Learning what an HPr-family protein wants from a nanobody, one variant at a time

The target is an HPr-family phosphocarrier protein from an unclassified Arthrobacter. Such proteins pass phosphate along the bacterial sugar-uptake system. The binder is a nanobody, a single antibody domain that reaches its target mainly through three loops, CDR1, CDR2 and CDR3. Both chains are numbered sequentially from their first residue.

Target sequence: MYTRKATVAASVGLHARPAAVFVRAVNQTGLPVTLTKDGTAIVDGRSLLEVMSADFRHGTVVEIAVGTCDADEKAIRKAVDHLADLLHTDLTDPS

Starting binder sequence: QVQLVESGGGLVQTGGSLRLSCAASGRTSSIISQGWFRQAPGKEREFVSSIDVSDGSTFYANSVKGRFTISRDNAKNTVYLQMNSLKAEDTAVYYCAALVRVLLPNGAVTLEVYWGQGTQVTVSS

This is the structural model for those sequences.
């Protein structure tokens, strides 16, 4: 199973606009992306309410994974890598 | 700007059912999604379920999938949580939450989560 750890770079954390930008990117993958941080429950990355409520603060190390699905392994790896790279940005530019 | 009132909690035996309601009032047109969280004694608040207002997409914590169903009455700005096949580990205070678009004084738009006061659900064997 392919997973990546990434550190939340956005100064406000995954809240408000940064959270909305990230969750939109998750939903654009079409994959059941999950997020976790140390010792917490698995968060569905497709749910903005859930992501904001999990309080992923600036500097938090988040593990990005994909739940059970039929997607091919290369597509999963590409999506996870993209989302990890996105977490390393400020997430304030909706480019 | 948004007030949330939960109802429907109570005592029920293992295997039983309850239906929770959460009525929203105030600036309800700004609500993006509504959902449920719960907190058991000595544990952190955890996500249970949510529903997006725009397209009706639903989300569930793994521990409740297949047993709980969230729905929304758009006209009343009210969400429901139908809880079936209840287990002792479902005992908690259940909180309604709403994700709301908020306009700041400087004209910028942000997002905030509003919470209800909670309703107790107790599942006994």
């Amino acid at each position: 199973m392919y997973t990546r750890k990434a550190t939340v770079a956005a100064s406000v954390g995954l809240h408000a606009r940064p959270a909305a930008v990230f969750v939109r990117a998750v939903n654009q993958t079409g994959l059941p992306v999950t997020l976790t941080k140390d010792g917490t429950a698995i968060v569905d990355g497709r749910s903005l309410l859930e992501v904001m409520s999990a309080d992923f603060r600036h500097g938090t190390v988040v593990e990005i994974a994909v739940g059970t699905c039929d997607a091919d392994e290369k597509a999963i790896r590409k999506a996870v890598d993209h989302l990890a790279d996105l977490l390393h940005t400020d997430l304030t530019d909706p480019s | 700007q948004v007030q949330l009132v939960e109802s429907g909690g109570g005592l029920v035996q293992t295997g039983g059912s309850l239906r929770l309601s959460c009525a929203a009032s105030g600036r309800t047109s700004s609500i993006i999604s509504q959902g449920w969280f719960r907190q058991a004694p000595g544990k952190e608040r955890e996500f249970v379920s949510s529903i997006d207002v725009s397209d009706g997409s639903t989300f569930y914590a793994n521990s409740v999938k297949g047993r709980f169903t969230i729905s929304r009455d758009n006209a009343k700005n009210t969400v429901y949580l139908q809880m079936n096949s209840l287990k002792a580990e479902d005992t908690a205070v259940y909180y309604c939450a709403a994700l709301v678009r908020v306009l700041l004084p400087n004209g910028a738009v942000t997002l905030e989560v509003y919470w209800g006061q909670g309703t107790q659900v107790t599942v006994s064997s």

The site on the target has two characters. One part is greasy: L48, L49 and M52 on a helix, with A16 in a nearby loop. The other is polar: D44, R46 and S47 in a loop, with E50 and S53 on the helix. In the starting design, the binder's CDR3 residues L99, L111 and V113 cover the greasy part, F59 in CDR2 lies over D44, R46 and S47, and the framework residues F37 and F47 reach L49 and S53, and E50. No laboratory test stands behind any of this: the structures and the effects on binding are all a model's predictions.

Problem: The best design so far is the starting design. A variant carries two CDR3 substitutions, V109T and V113I. V109 has no steady contact with the target, while V113 rests on L49. Would V109T with V113I be considered an affinity-maturing change?

Solution: Yes, it is predicted to mature affinity, by a plain margin, and the variant becomes the best design so far. I113 keeps L49 and adds M52 and S53, T109 still touches nothing steadily, and the binder's S50 gains an H-bond to S47. The larger greasy side chain probably covers more of the helix, though the two substitutions are not separated.

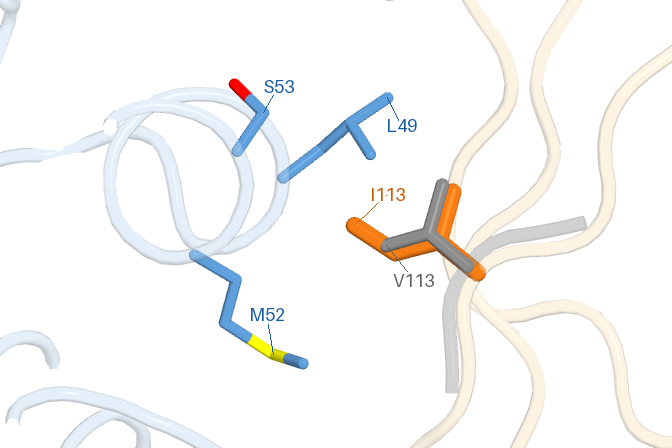
Close-up of V113I, with the old side chain in gray, the new one in orange and the target's L49, M52 and S53 in blue. In every panel, a dashed line is a polar contact in that particular model; the description keeps to bonds found in a majority of the models.

Problem: The next variant combines F59V in CDR2 with I113V in CDR3. F59 lies against D44, R46 and S47; I113 covers L49, M52 and S53. True or false: with F59V and I113V, the binder is no longer predicted to bind the target as well as the best design so far.

Solution: True, it is predicted to bind far less well, so neither substitution is kept. V59 still meets D44 and S47 but loses R46, and V113 is left with L49 alone. The binder's K65 also comes near R46, positive beside positive. Smaller side chains at both positions likely give up contact area, but the shares of the loss cannot be told apart.

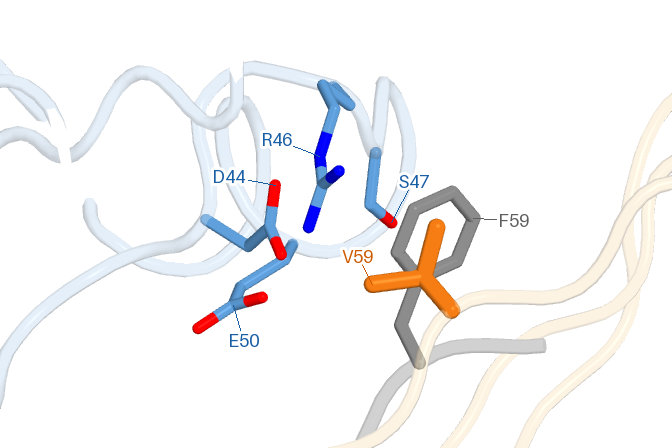
Close-up of F59V with the target's D44, R46, S47 and E50.

Problem: Now S33A in CDR1 joins F59I in CDR2. S33 only grazes L49, and F59 has its usual three neighbours, D44, R46 and S47. Do S33A and F59I undermine what the best design so far already does well against the target?

Solution: Yes, they are predicted to undermine it, plainly though not drastically, and the best design stays as it was. I59 keeps all three of F59's neighbours, while A33 loses the light touch on L49. Isoleucine has no aromatic ring, which may matter beside R46, but the contacts alone do not settle the cause.

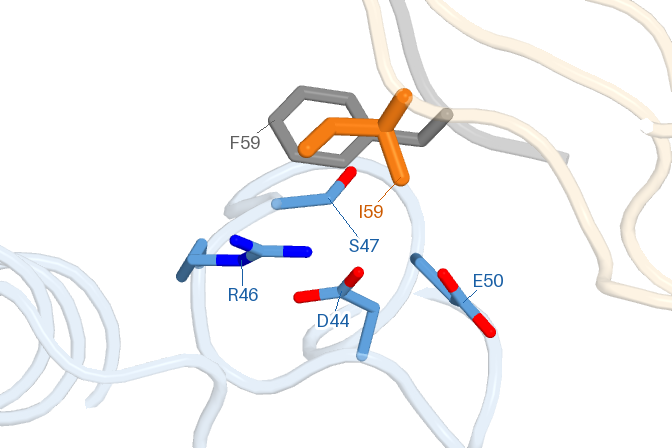
Close-up of F59I with the target's D44, R46, S47 and E50.

Problem: Four substitutions arrive together: G35A in CDR1, F59L in CDR2, and L99Q and L111V in CDR3. G35 skims L49, F59 covers D44, R46 and S47, L99 sits on L48, L49 and M52, and L111 sits on A16 and M52. Would this set be considered an affinity-maturing change?

Solution: No, it is predicted to erode affinity heavily, and the set is dropped. The model finds no placement of this binder that can be trusted, so there are no new contacts to read. A polar glutamine facing leucines and a methionine is a plausible contributor, but four changes at once hide which one matters most.

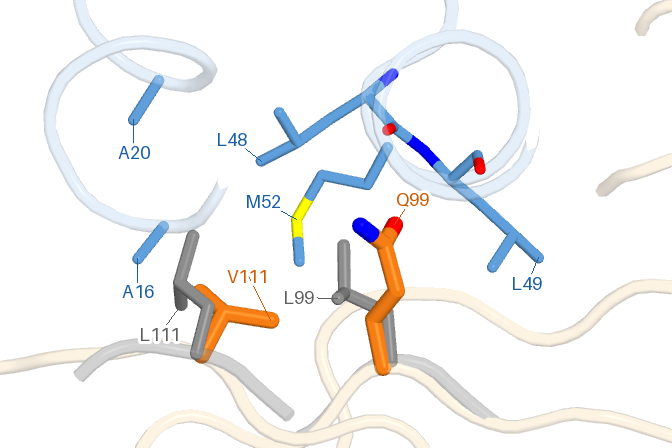
Close-up of L99Q and L111V, laid onto the earlier design's pose, with the target's A16, A20, L48, L49 and M52.

Problem: The next variant changes two small CDR2 residues, S54A and S57R. Neither S54 nor S57 has a steady contact with the target. True or false: with S54A and S57R, the binder is no longer predicted to bind the target as well as the best design so far.

Solution: False; it is predicted to bind better, by a plain margin, and both substitutions carry forward. The side chain of R57 forms an H-bond to N27 and another to the backbone of R46. A54 still touches nothing steadily, and the H-bond from S50 to S47 disappears. The long, polar arginine probably earns the gain by reaching partners that serine could not, although S54A came with it.

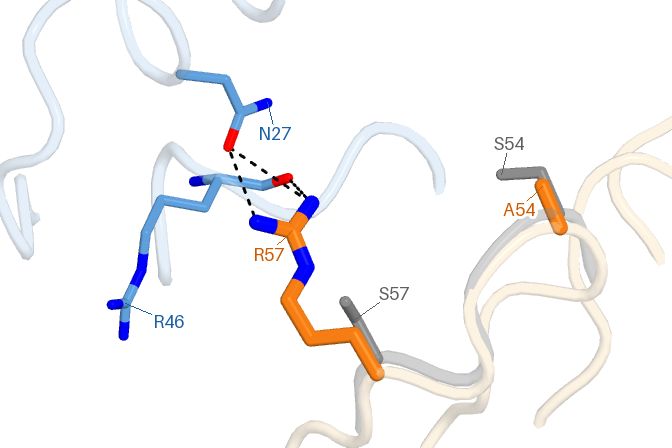
Close-up of S57R and S54A with the target's N27 and R46.

Problem: A variant pairs G35T in CDR1 with L99Q in CDR3. G35 skims L49, and L99 covers L48, L49 and M52. Do G35T and L99Q undermine what the best design so far already does well against the target?

Solution: Yes, they are predicted to undermine it severely, and the best design is unchanged. Once more the binder cannot be placed with any confidence, so its new contacts stay unknown. Glutamine's polar end suits a greasy patch poorly, which may explain part of the loss; the part played by T35 is open.

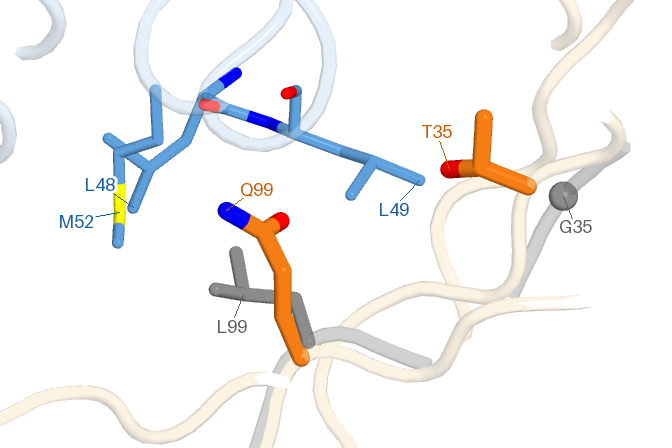
Close-up of L99Q and G35T, laid onto the earlier design's pose, with the target's L48, L49 and M52.

Problem: Four substitutions sit around the rim: Q34M in CDR1, D52E and D55N in CDR2, and P105G in CDR3. Q34 brushes L49; D52, D55 and P105 have no steady contact. Would this set be considered an affinity-maturing change?

Solution: Yes, it is predicted to mature affinity, by a plain margin, and all four substitutions are kept. The contacts change little: M34 brushes L49 as Q34 did, E52 comes just within reach of R46, and N55 and G105 touch nothing steadily. Opposite charges on E52 and R46 may help a little, but the contacts do not really account for the gain.

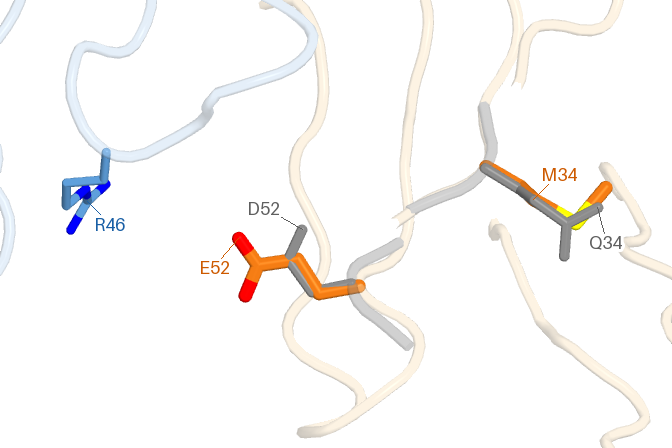
Close-up of Q34M and D52E with the target's R46.

Problem: The next variant holds S33L in CDR1 and L111M in CDR3. S33 grazes L49, and L111 covers A16 and M52. True or false: with S33L and L111M, the binder is no longer predicted to bind the target as well as the best design so far.

Solution: True, it is predicted to bind far less well, and neither substitution is adopted. The modelled placement is too uncertain to show what L33 or M111 touches. Both new side chains are greasy, so polarity is no explanation; a bulkier residue at 33 may fit badly, but that is only a guess.

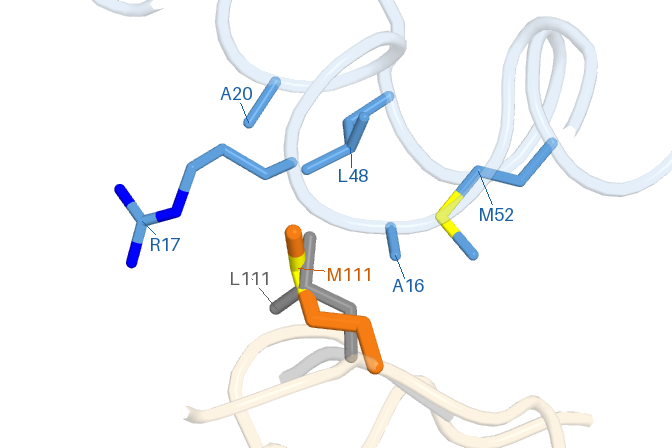
Close-up of L111M with the target's A16, R17, A20, L48 and M52.

Problem: Here M34W in CDR1, S50K and F59W in CDR2, and L111Y in CDR3 come together. M34 brushes L49, S50 lightly touches S47 and L49, F59 covers D44, R46 and S47, and L111 covers A16 and M52. Does this set undermine what the best design so far already does well against the target?

Solution: Yes, it is predicted to undermine it badly, so the best design stands. There are gains: K50 forms an H-bond to S47 and lies on L49, Y111 meets A20, L48 and M52, and the binder's W115 reaches S53. But W59 has no steady contact, and R57 loses both its H-bonds. Losing the CDR2 anchors probably outweighs the new contacts. W34 still only brushes L49.

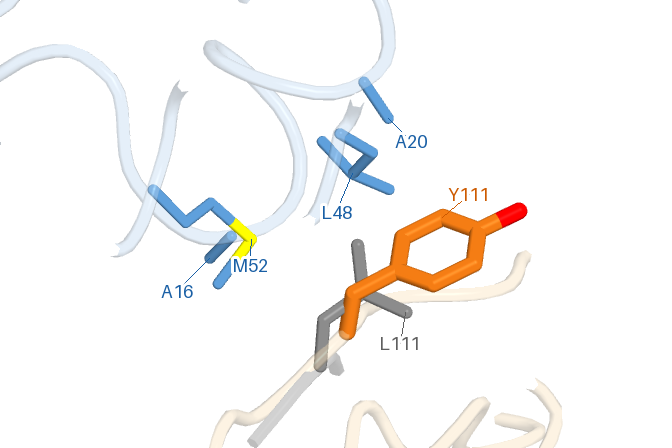
Close-up of L111Y with the target's A16, A20, L48 and M52.

Problem: A variant carries S33A and G35I in CDR1, with L111Y and I113L in CDR3. S33 and G35 each graze L49, L111 covers A16 and M52, and I113 covers L49, M52 and S53. Would this set be considered an affinity-maturing change?

Solution: No, it is predicted to erode affinity by a large margin, and nothing is carried forward. No dependable placement emerges, so the new contacts cannot be described. Trading glycine for bulky isoleucine beside the helix could cause crowding, but any of the four may be responsible.

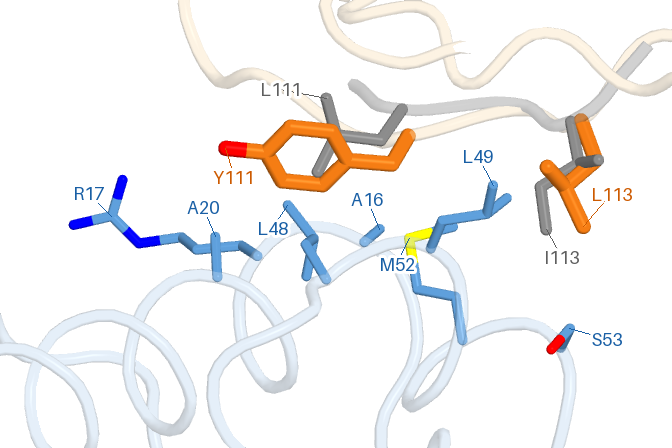
Close-up of L111Y and I113L, laid onto the earlier design's pose, with the target's A16, R17, A20, L48, L49, M52 and S53.

Problem: Now S33V in CDR1, R57T in CDR2, and T109I and I113V in CDR3 are combined. S33 grazes L49, R57 makes its H-bonds to N27 and the backbone of R46, T109 touches nothing steadily, and I113 covers L49, M52 and S53. True or false: with these four, the binder is no longer predicted to bind the target as well as the best design so far.

Solution: True, it is predicted to bind far less well, and the best design remains. V33 does settle on L49, but T57 touches nothing steadily, I109 adds nothing, and V113 keeps only L49. The shorter T57 and the smaller V113 both give up contacts, which together likely cost more than V33 brings.

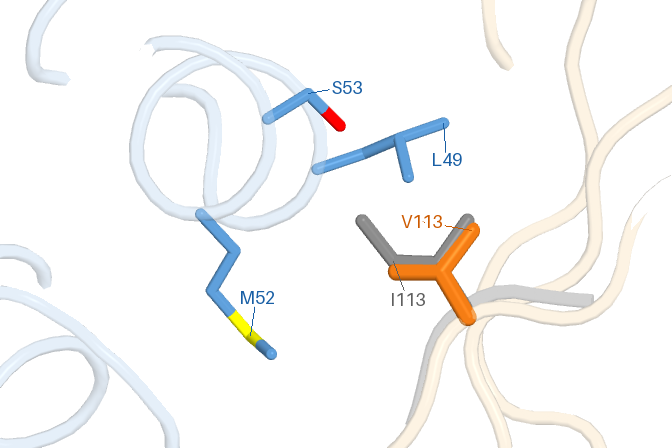
Close-up of I113V with the target's L49, M52 and S53.

Problem: The next variant has F59H in CDR2 and L99M in CDR3. F59 covers D44, R46 and S47; L99 covers L48, L49 and M52. Do F59H and L99M undermine what the best design so far already does well against the target?

Solution: Yes, they are predicted to undermine it heavily, and both are set aside. Yet H59 forms an H-bond to D44 and still lies on R46 and S47, and M99 keeps all three of L99's neighbours. The visible loss is R57's H-bond to the backbone of R46. That may contribute, but it hardly explains so large a drop.

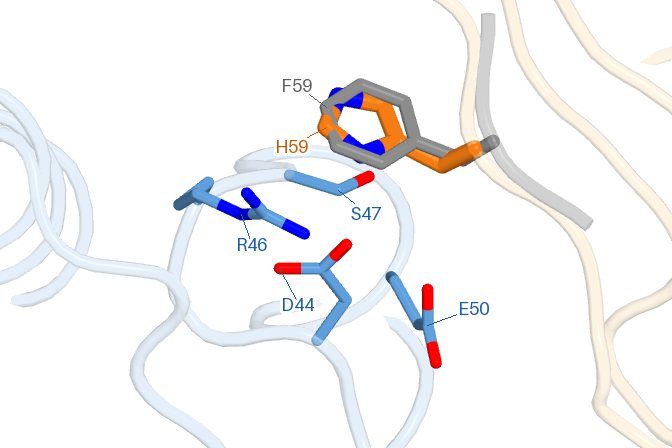
Close-up of F59H with the target's D44, R46, S47 and E50.

Problem: Two charged residues come in, S50D in CDR2 and L99R in CDR3. S50 lightly touches S47 and L49, while L99 sits on L48, L49 and M52. Would S50D with L99R be considered an affinity-maturing change?

Solution: No, it is predicted to erode affinity strongly, and the best design is kept. The model offers no reliable placement, so contacts for D50 and R99 are unknown. A charged arginine where leucine met greasy side chains is a likely source of trouble, though D50 may share the blame.

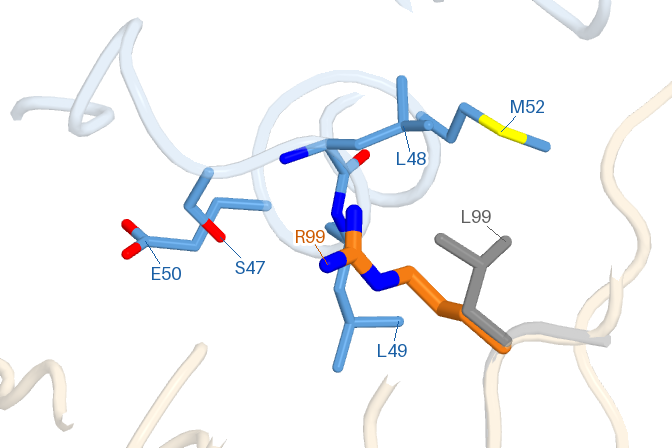
Close-up of L99R, laid onto the earlier design's pose, with the target's S47, L48, L49, E50 and M52.

Problem: F59D in CDR2 is paired with L111M in CDR3. F59 covers D44, R46 and S47, and L111 covers A16 and M52. True or false: with F59D and L111M, the binder is no longer predicted to bind the target as well as the best design so far.

Solution: True, it is predicted to bind far less well, and the pair is dropped. D59 sits near D44 and E50, negative beside negative. R57 gains a salt bridge with D44 but loses its H-bond to N27 and comes close to the like-charged R46. M111 meets L48 and M52 but not A16. Charge repulsion around D59 is the likeliest reason, without clearing L111M.

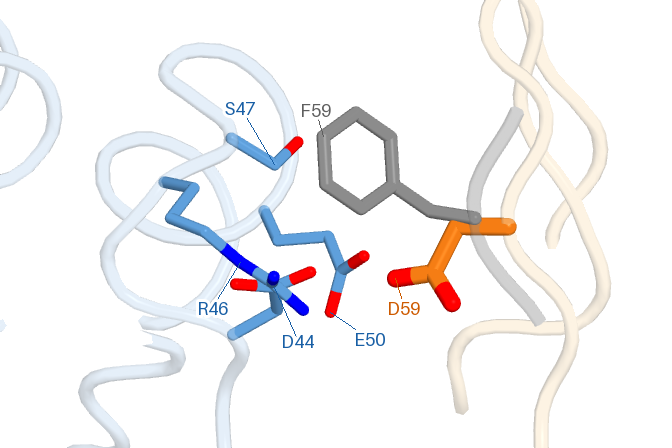
Close-up of F59D with the target's D44, R46, S47 and E50.

Problem: F59H returns, this time beside L99A in CDR3. F59 covers D44, R46 and S47, and L99 covers L48, L49 and M52. Do F59H and L99A undermine what the best design so far already does well against the target?

Solution: Yes, they are predicted to undermine it by a wide margin, and neither is kept. H59 holds R46 and S47 but not D44, A99 only grazes L49 and M52, and R57 loses its H-bond to the backbone of R46. S50 gains an H-bond to S47 and contact with L49. The small alanine probably leaves much of the greasy patch uncovered, more than S50 makes up.

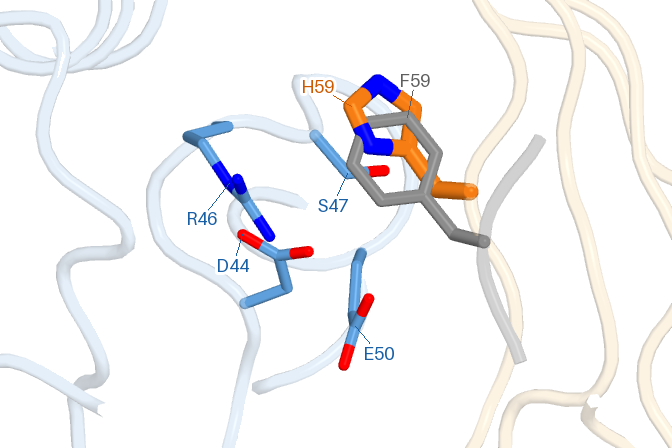
Close-up of F59H with the target's D44, R46, S47 and E50.

Problem: A variant carries M34E in CDR1, with A54S, N55D and R57I in CDR2. M34 brushes L49, A54 and N55 have no steady contact, and R57 makes H-bonds to N27 and the backbone of R46. Would this set be considered an affinity-maturing change?

Solution: No, it is predicted to erode affinity greatly, and the best design does not change. I57 has no steady contact, E34 brushes L49 as before, and S54 and D55 touch nothing steadily. Isoleucine cannot form arginine's side-chain H-bonds, which probably explains much of the loss, though the added negative charges at 34 and 55 may also count.

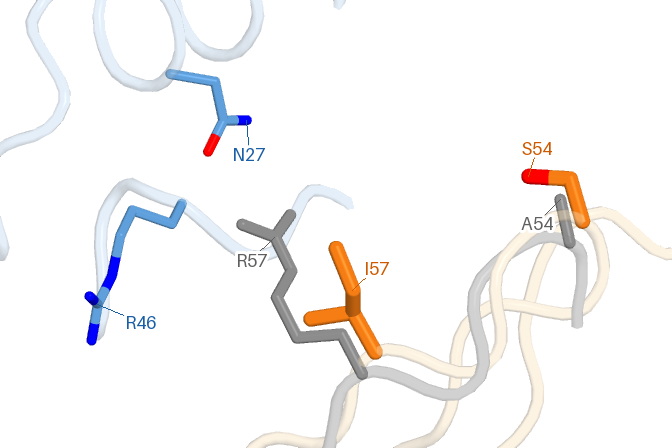
Close-up of R57I and A54S with the target's N27 and R46.

The overall best is therefore the variant that brought in Q34M, D52E, D55N and P105G, on top of V109T, V113I, S54A and S57R. It is predicted to bind far better than the starting design.

Final binder sequence: QVQLVESGGGLVQTGGSLRLSCAASGRTSSIISMGWFRQAPGKEREFVSSIEVANGRTFYANSVKGRFTISRDNAKNTVYLQMNSLKAEDTAVYYCAALVRVLLGNGATTLEIYWGQGTQVTVSS

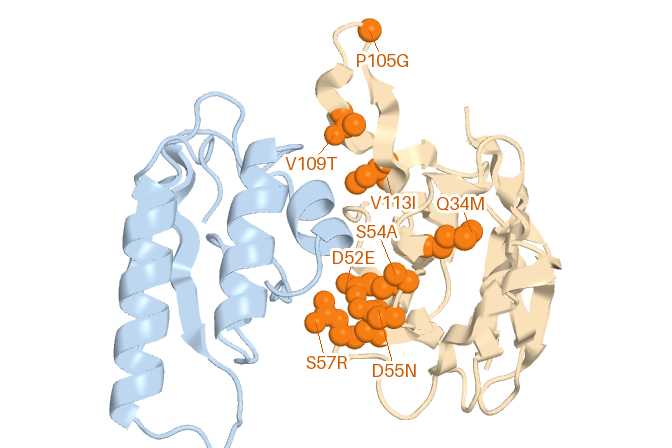
The whole final complex, target in pale blue and binder in pale orange, with the side chains that differ from the start as orange spheres.

What does this target want from a binder? The predictions favor greasy side chains over L48, L49 and M52: leucine at 99 and 111, and isoleucine at 113. Every replacement tried at 99 and 111, greasy ones included, sits in a variant predicted to be much weaker. At 113, valine and leucine also appear only in weaker variants after isoleucine comes in. Over D44, R46 and S47, they favor phenylalanine at 59; valine, isoleucine, leucine, tryptophan, histidine and aspartate all come with losses, and a negative charge there looks especially unsuitable. At 57, they favor arginine, whose side chain reaches N27 and the backbone of R46, over serine, threonine or isoleucine.

Near L49, the predictions favor leaving S33 and G35 small and unchanged, since no variant altering either does well. The framework residues F37 and F47 keep their contacts with L49, S53 and E50, but no variant tests them. Above all, the predictions advise against polar or charged residues facing the greasy patch, and against giving up R57's H-bonds. Because every variant changes at least two residues, these lessons describe patterns, not the proven effect of any single substitution.